Sequence changes in a minibinder against holo-[acyl-carrier-protein] synthase

The target was bacterial holo-[acyl-carrier-protein] synthase.

Target sequence: MLTENNLFIGTDIVEIERIKHSIHNYGVKFLEKIFTPIEIKYCYDKKNCYLHFAGRFAAKESIKKAIFSSKIINQIDFRSIEIVNDSHGVPVVRVNETLKIKNSQLSISHEKKYAVAFALLTI

Starting binder: MTLEEAKAALAASLEEFAAERGVPLRFDPDAIDEEILGHFDIHLGEDYGIGLSDLFDSVDELADNLEEKLGDHPAARPIIDALRNR

Predicted complex (target, then binder):
């Protein structure tokens, strides 16, 4: 049961081929618009980098949707949201402290064609 | 979004991008085919907040990208030529 204050959710699904197509079409301009240097290095170190880029894109969209549902802001730069993995491989969200996010939980899954993410934020 | 709505949206986006850079152009939505729409897919449909001005600094840069990626596609030629011919 959700409490009356400050839980917000967001979800997003992204076709992996769409991310691959964007990287092929726009290269570093697309990558640097969306992803931080840490994220770019992480994803390129993976054998299926497009799957991991798509997962992070879906994660950032999920977090944006949750933030927008809270109505604290209506626009946020993709790079101000950073997804890193902890020592257990769990995705962890880093956001600008000015957003006053108290807690975040993030789950990312992928199939052969799609990546999906779910974010739960306490604000 | 229907196919015709997507073509109109792309034409409008190209016109706005060019006009903001001092190049007032008109693009016929009916001249935009599905391959051209696919190249711009990340800007259309869902609101990802990525506009042409996020990826390109000038009309020439957009034209260079289109030449590289769609230069062999006959329907893209009039768009490329319009962007370069000012």
């Amino acid at each position: 049961m959700l409490t009356e204050n400050n839980l917000f959710i967001g979800t997003d699904i992204v076709e992996i081929e769409r991310i691959k197509h964007s990287i092929h079409n726009y290269g570093v301009k697309f990558l640097e618009k969306i992803f931080t240097p840490i994220e770019i290095k992480y994803c390129y170190d993976k054998k299926n980098c497009y799957l991991h880029f798509a997962g992070r894109f879906a994660a950032k969209e999920s977090i944006k949707k949750a933030i927008f549902s809270s109505k604290i802001i209506n626009q946020i730069d993709f790079r101000s949201i950073e997804i890193v993995n902890d020592s257990h491989g769990v995705p962890v969200v880093r956001v600008n402290e000015t957003l006053k996010i108290k807690n975040s939980q993030l789950s990312i899954s992928h199939e052969k064609k799609y990546a999906v993410a779910f974010a739960l934020l306490t604000i | 979004m229907t196919l015709e709505e997507a073509k109109a949206a792309l034409a409008a986006s190209l016109e706005e991008f060019a006009a903001e850079r001092g190049v007032p152009l008109r693009f016929d939505p009916d001249a935009i085919d599905e391959e051209i729409l696919g190249h711009f897919d990340i800007h259309l449909g869902e609101d990802y907040g990525i506009g042409l001005s996020d990826l390109f600094d000038s009309v020439d840069e957009l034209a260079d990208n289109l030449e590289e990626k769609l230069g062999d596609h006959p329907a893209a030629r009039p768009i490329i030529d319009a962007l370069r011919n000012r």

Every structure and every effect of a sequence change described here was computed, not measured.

In round 1, H39D/Y48K rendered the binder less potent in the prediction. H39, in the binder's second helix, had lain against target N25 and made hydrogen bonds with N25 and Y26. Y48, in the third helix, had hydrogen-bonded to target R18 and rested on R18, F57 and E61. The variant had no reliable docked position, and either lost ring could have been responsible. The starting design remained the template.

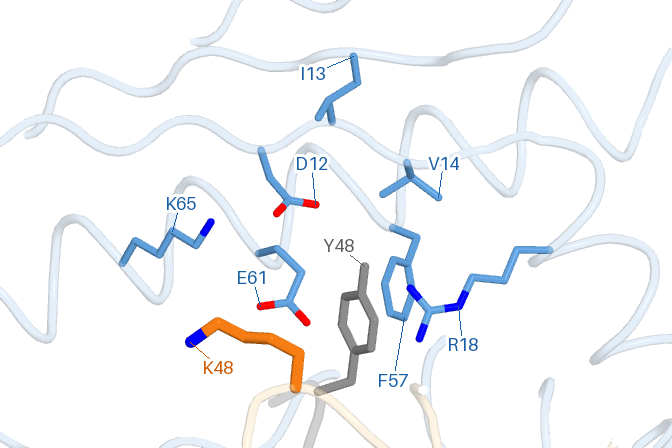
Y48K laid onto the earlier pose near target R18, F57 and E61, with the old side chain gray, the new one orange and target residues blue. Dashes in these pictures mark polar contacts in a single prediction; the text counts only contacts that most of the models share.

Round 2 tried Y48F alone, and predicted binding held steady. Removing the hydroxyl cost the hydrogen bond to target R18, but the ring still lay against R18 and F57, and it touched I19 in place of E61. That hydrogen bond therefore seemed dispensable. The template kept its tyrosine.

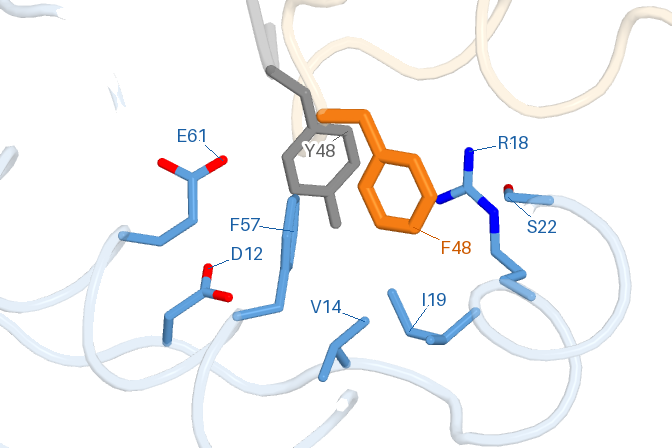
Y48F with target R18, I19, F57 and E61.

Predicted binding after G51R, in round 3, was essentially unchanged. This loop glycine had no lasting contact, whereas arginine reached target Q75. Elsewhere, target K33 swapped its salt bridge from binder D54 to binder D57. The gains and losses may have cancelled, and the change was not kept.

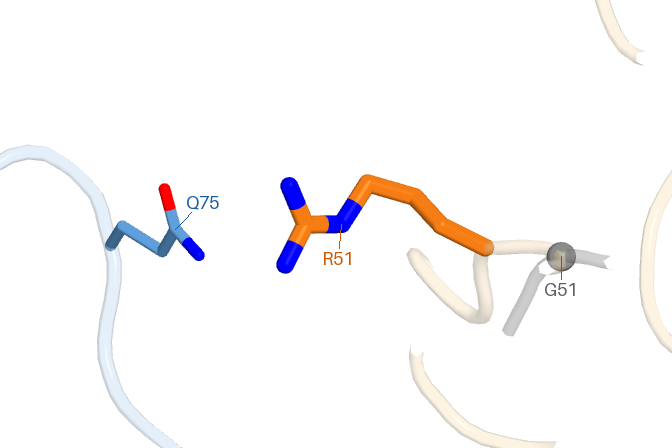
G51R with target Q75.

With F17H/Y48F included in round 4, the binder was expected to track the template closely. Position 17, in the first helix, made no steady contact as either residue. F48 again lacked the hydrogen bond and settled against target R18, F30 and F57. The pair behaved much like Y48F alone and was set aside.

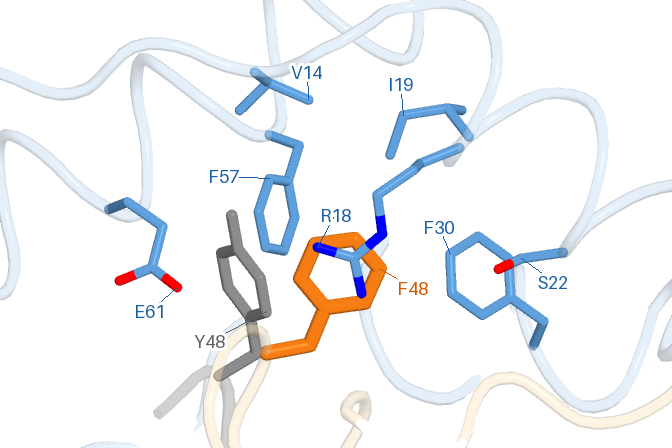
Y48F, from the paired change, with target R18, F30 and F57.

With L55E in round 5, predicted binding came out far weaker than the template's. The loop leucine had nestled against target Y26, K29 and F30, and the glutamate variant could not be placed with confidence. Burying a carboxylate beside two aromatic rings is costly, which probably outweighed any attraction to the lysine.

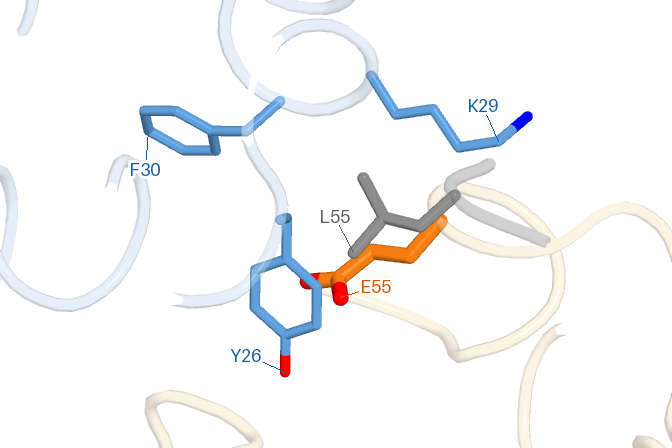
L55E laid onto the earlier pose beside target Y26, K29 and F30.

In round 6, H43T made the binder more potent in the model. The histidine, in the third helix, had only grazed target Y26, while threonine formed a hydrogen bond with target R18. A small polar side chain able to accept a hydrogen bond from arginine plausibly made better use of the spot. This variant became the template.

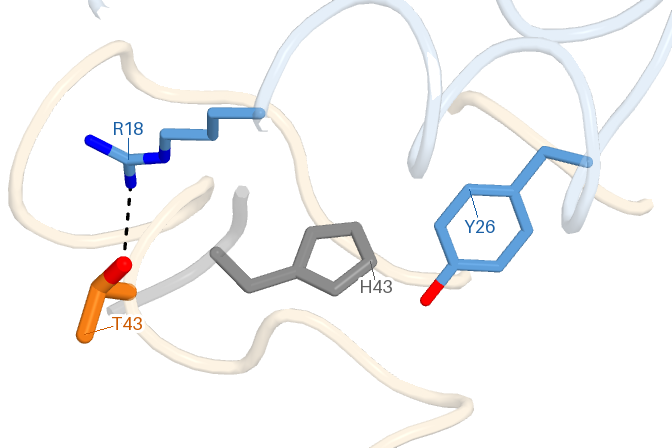
H43T with target R18 and Y26.

Round 7 put Y48F into the new template, and predicted binding stayed level. Tyrosine had contacted target R18, F57 and E61, whereas phenylalanine spread across R18, I19, F30, I34 and F57. Meanwhile binder I50 lost target F78, and binder L55 lost target F30. The hydrophobic packing appeared to have been redistributed without a net benefit, so Y48 stayed.

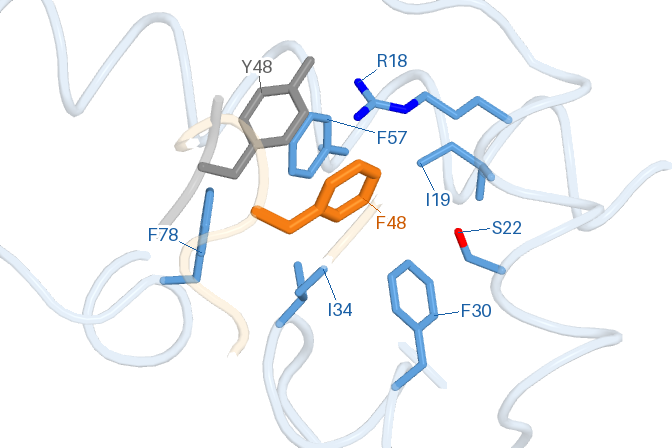
Y48F with target R18, I19, F30, I34 and F57.

Modelled binding after K69Y, in round 8, was reduced. In the binder's fourth helix, both lysine and tyrosine hydrogen-bonded to the backbone of target H24 and leaned on N25, so the contacts did not explain the drop. A flexible, charged side chain may simply suit this polar patch better than a ring.

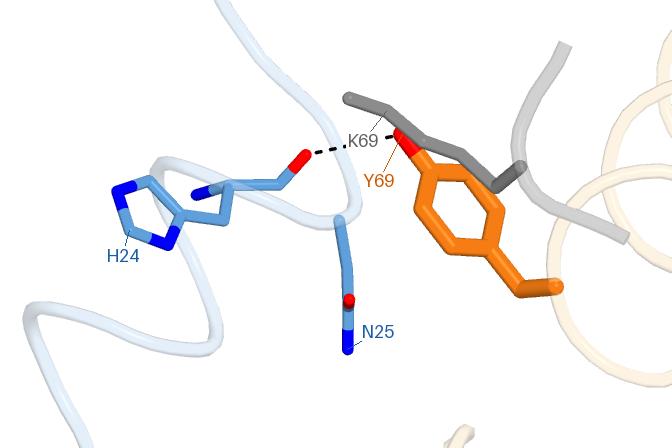
K69Y with target H24 and N25.

Carrying L44M/D57N in round 9, the binder was predicted to underperform the template. L44, in the third helix, had brushed target R18, S22 and Y26, and the loop residue D57 had formed a salt bridge with target K29. Neither replacement held a steady contact. Losing the charge is a tempting explanation, but that bridge had also vanished at no apparent cost in rounds 2 and 4, and the methionine may have contributed.

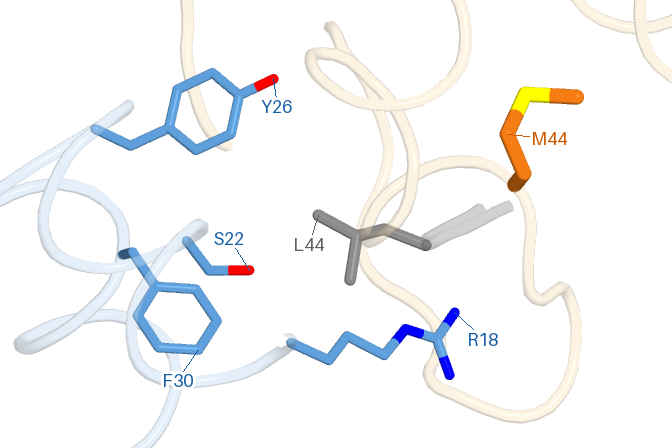
L44M with target R18, S22 and Y26.

With I50A in round 10, computed binding came out much weaker. The loop isoleucine had packed against target I34 and F78, and the alanine variant had no dependable pose. A lone methyl group was probably too short to reach those hydrophobic side chains, suggesting that I50 served as an anchor.

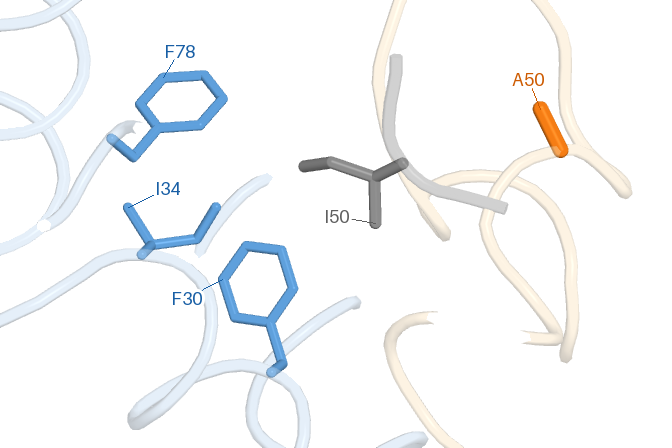
I50A laid onto the earlier pose near target F30, I34 and F78.

In round 11, H39T rendered the binder far less potent by prediction. The histidine had rested on target N25 and shared a backbone hydrogen bond with it, whereas the threonine variant did not dock convincingly. Threonine is shorter and branches close to the backbone, so it may have disturbed both the packing and the local helix geometry.

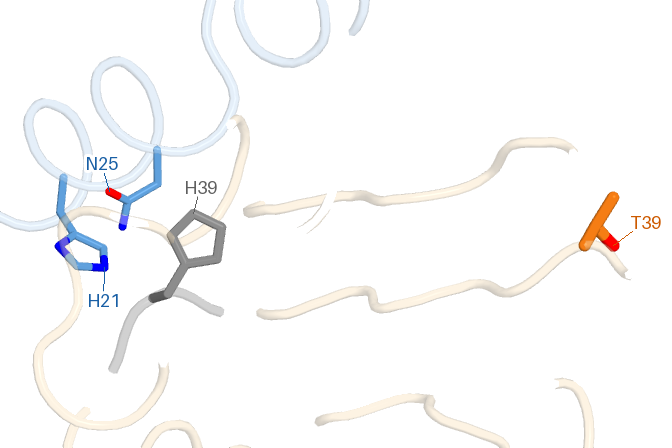
H39T laid onto the earlier pose near target H21 and N25.

Round 12 brought D54Y, and predicted binding deteriorated sharply. The loop aspartate had lain against target K33 and formed a salt bridge with it. With tyrosine, no trustworthy complex emerged. The change removed a negative charge beside a lysine and added a bulky ring, and either could have unsettled the loop.

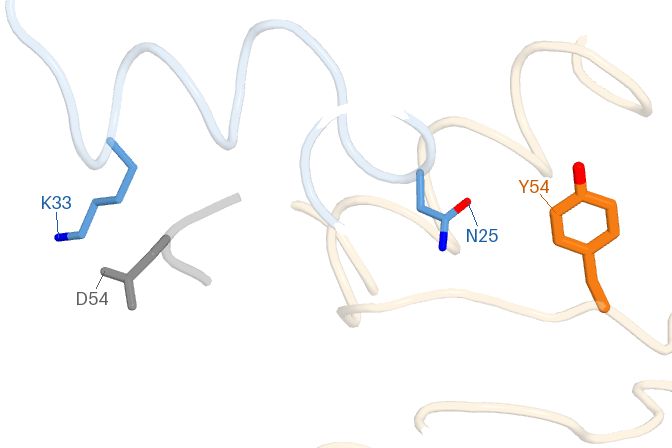
D54Y laid onto the earlier pose near target N25 and K33.

Predicted binding after Y48K, tried alone in round 13, was about the same, and the change was not kept. Lysine held none of the tyrosine's contacts with target R18, F57 and E61, while binder D47 moved up against the like-charged target E61. Despite its many contacts, the ring was apparently not essential. This pointed toward H39D as the problem in round 1, although that template had lacked T43.

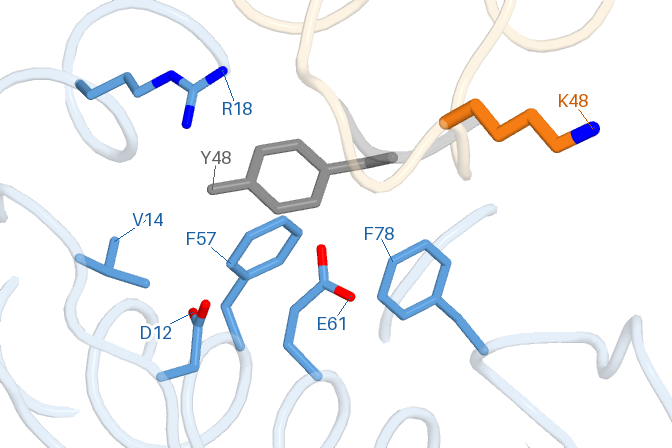
Y48K with target R18, F57 and E61.

With F40Y/Y48I included in round 14, the binder was expected to fall behind the template. Loop position 40 only skimmed target Y26 with either ring. Isoleucine at 48 kept contact with target R18 and F57 but lost E61. Since lysine had lost more without penalty, that hardly explained the result. The added hydroxyl at 40 or the branched side chain in the helix could have been responsible.

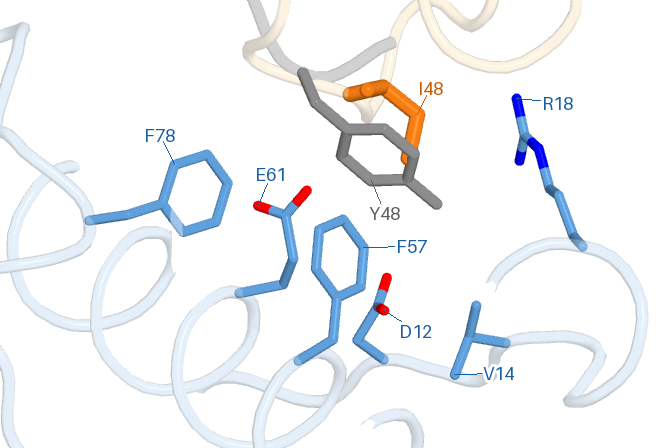
Y48I with target R18, F57 and E61.

With N65Q in round 15, modelled binding came out weaker. Both amides, in the binder's fourth helix, hydrogen-bonded to the backbone of target N25, and glutamine also touched Y26. The contacts gave no clear reason for the decline, though a longer side chain may pay more to hold the same hydrogen bond.

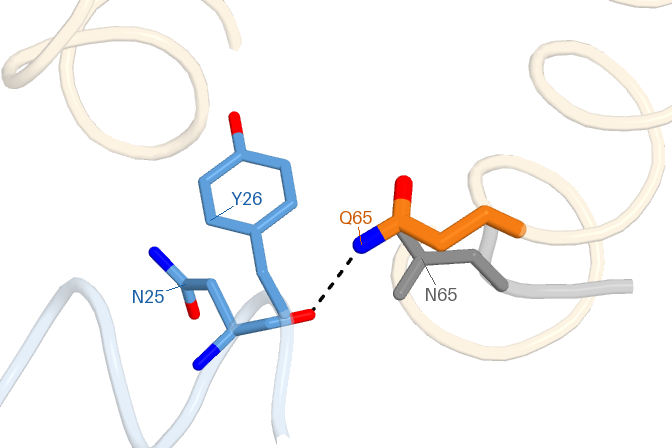
N65Q with target N25 and Y26.

In round 16, F17H alone made the binder far more potent in the prediction, and it entered the template. Neither side chain had a steady target contact, and the only new contact was between binder F56 and target K29. The effect was presumably indirect, perhaps through how the first helix supported the binding loops. The same change had shown no benefit in round 4, alongside Y48F and without T43, so it seemed to depend on the surrounding sequence.

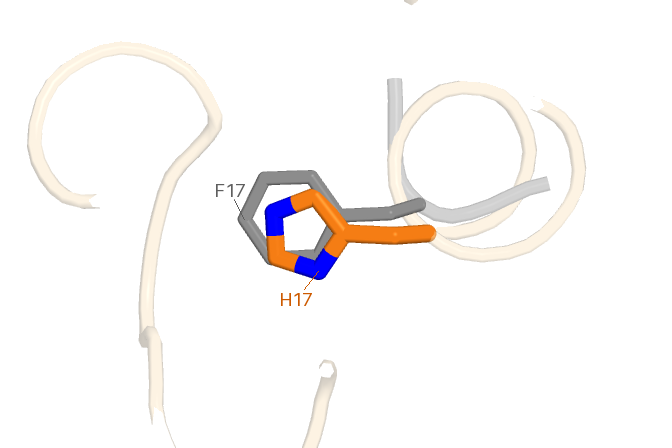
F17H, with no target residue close enough to be drawn.

Round 17 combined D54E/E61D, predicted binding improved, and both changes were carried forward. In the loop, E54 still lay against target K33 but no longer made the salt bridge. In the fourth helix, binder D61 preserved the salt bridge to target K29. Both swaps altered reach while keeping the charge, but the contacts did not explain the gain, and neither could be credited alone. The result also suggested that D54Y had suffered from more than a missing salt bridge.

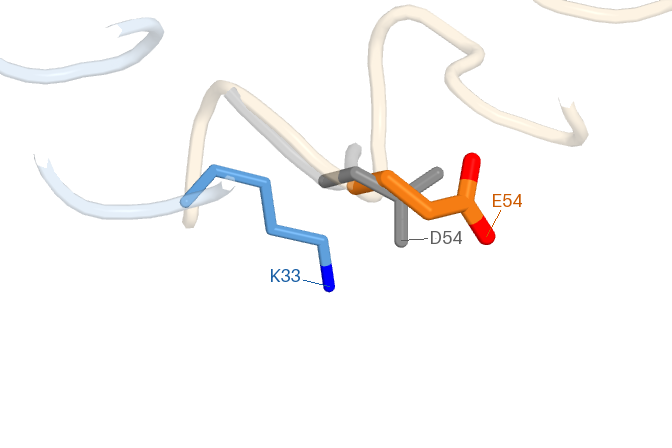
D54E with target K33.

Predicted binding after H39F, in round 18, was greatly reduced. Phenylalanine kept the packing and backbone hydrogen bond with target N25 and added a backbone hydrogen bond with H21, so the contacts did not account for the loss. Taken with the aspartate and threonine variants, this suggested that the site favored histidine's particular combination of a compact ring and polar nitrogens.

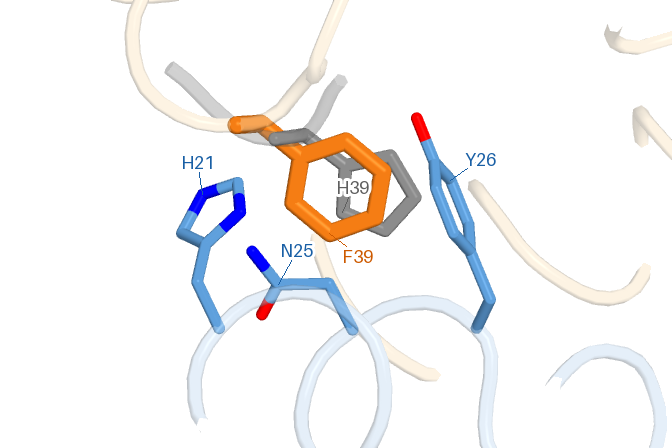
H39F with target H21, N25 and Y26.

The best design overall was the one from round 17. It carried F17H/H43T/D54E/E61D and was predicted to bind far better than the starting design, with a confidently modelled interface.

Final binder: MTLEEAKAALAASLEEHAAERGVPLRFDPDAIDEEILGHFDITLGEDYGIGLSELFDSVDDLADNLEEKLGDHPAARPIIDALRNR

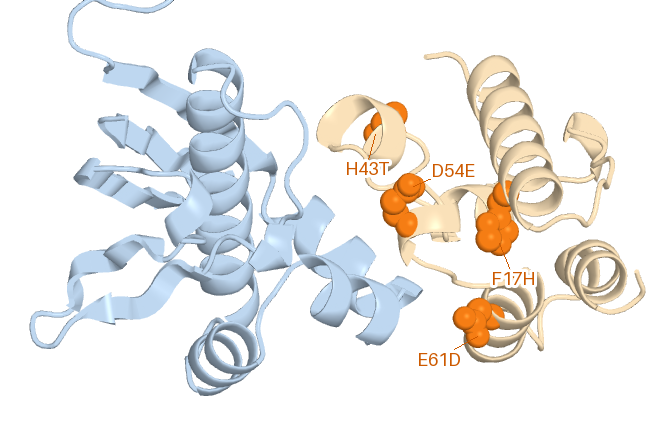
The whole final complex, with the target pale blue, the binder pale orange and the side chains that differ from the start as orange spheres.

For this target, the predictions favored a hydrophobic center with polar contacts around it. Binder I50 needed enough nonpolar bulk to reach target I34, F57 and F78, and L55 needed to stay hydrophobic against target Y26 and F30, with F40, L44 and F56 also covering Y26. Around target H24 and N25, the preferred binder residues were histidine at 39, asparagine at 65 and lysine at 69.

The target's basic side chains were best met by acidic or small polar binder residues: D41, T43 and D47 at R18, D61 at K29, and E54 beside K33. Binder position 48 tolerated tyrosine, phenylalanine or lysine, and histidine at 17 helped from outside the interface once T43 and Y48 were both present. The predictions argued most strongly against replacing H39, shrinking I50, putting an acid at 55 or placing a bulky aromatic at 54, and they often gave no reward for simply adding contacts.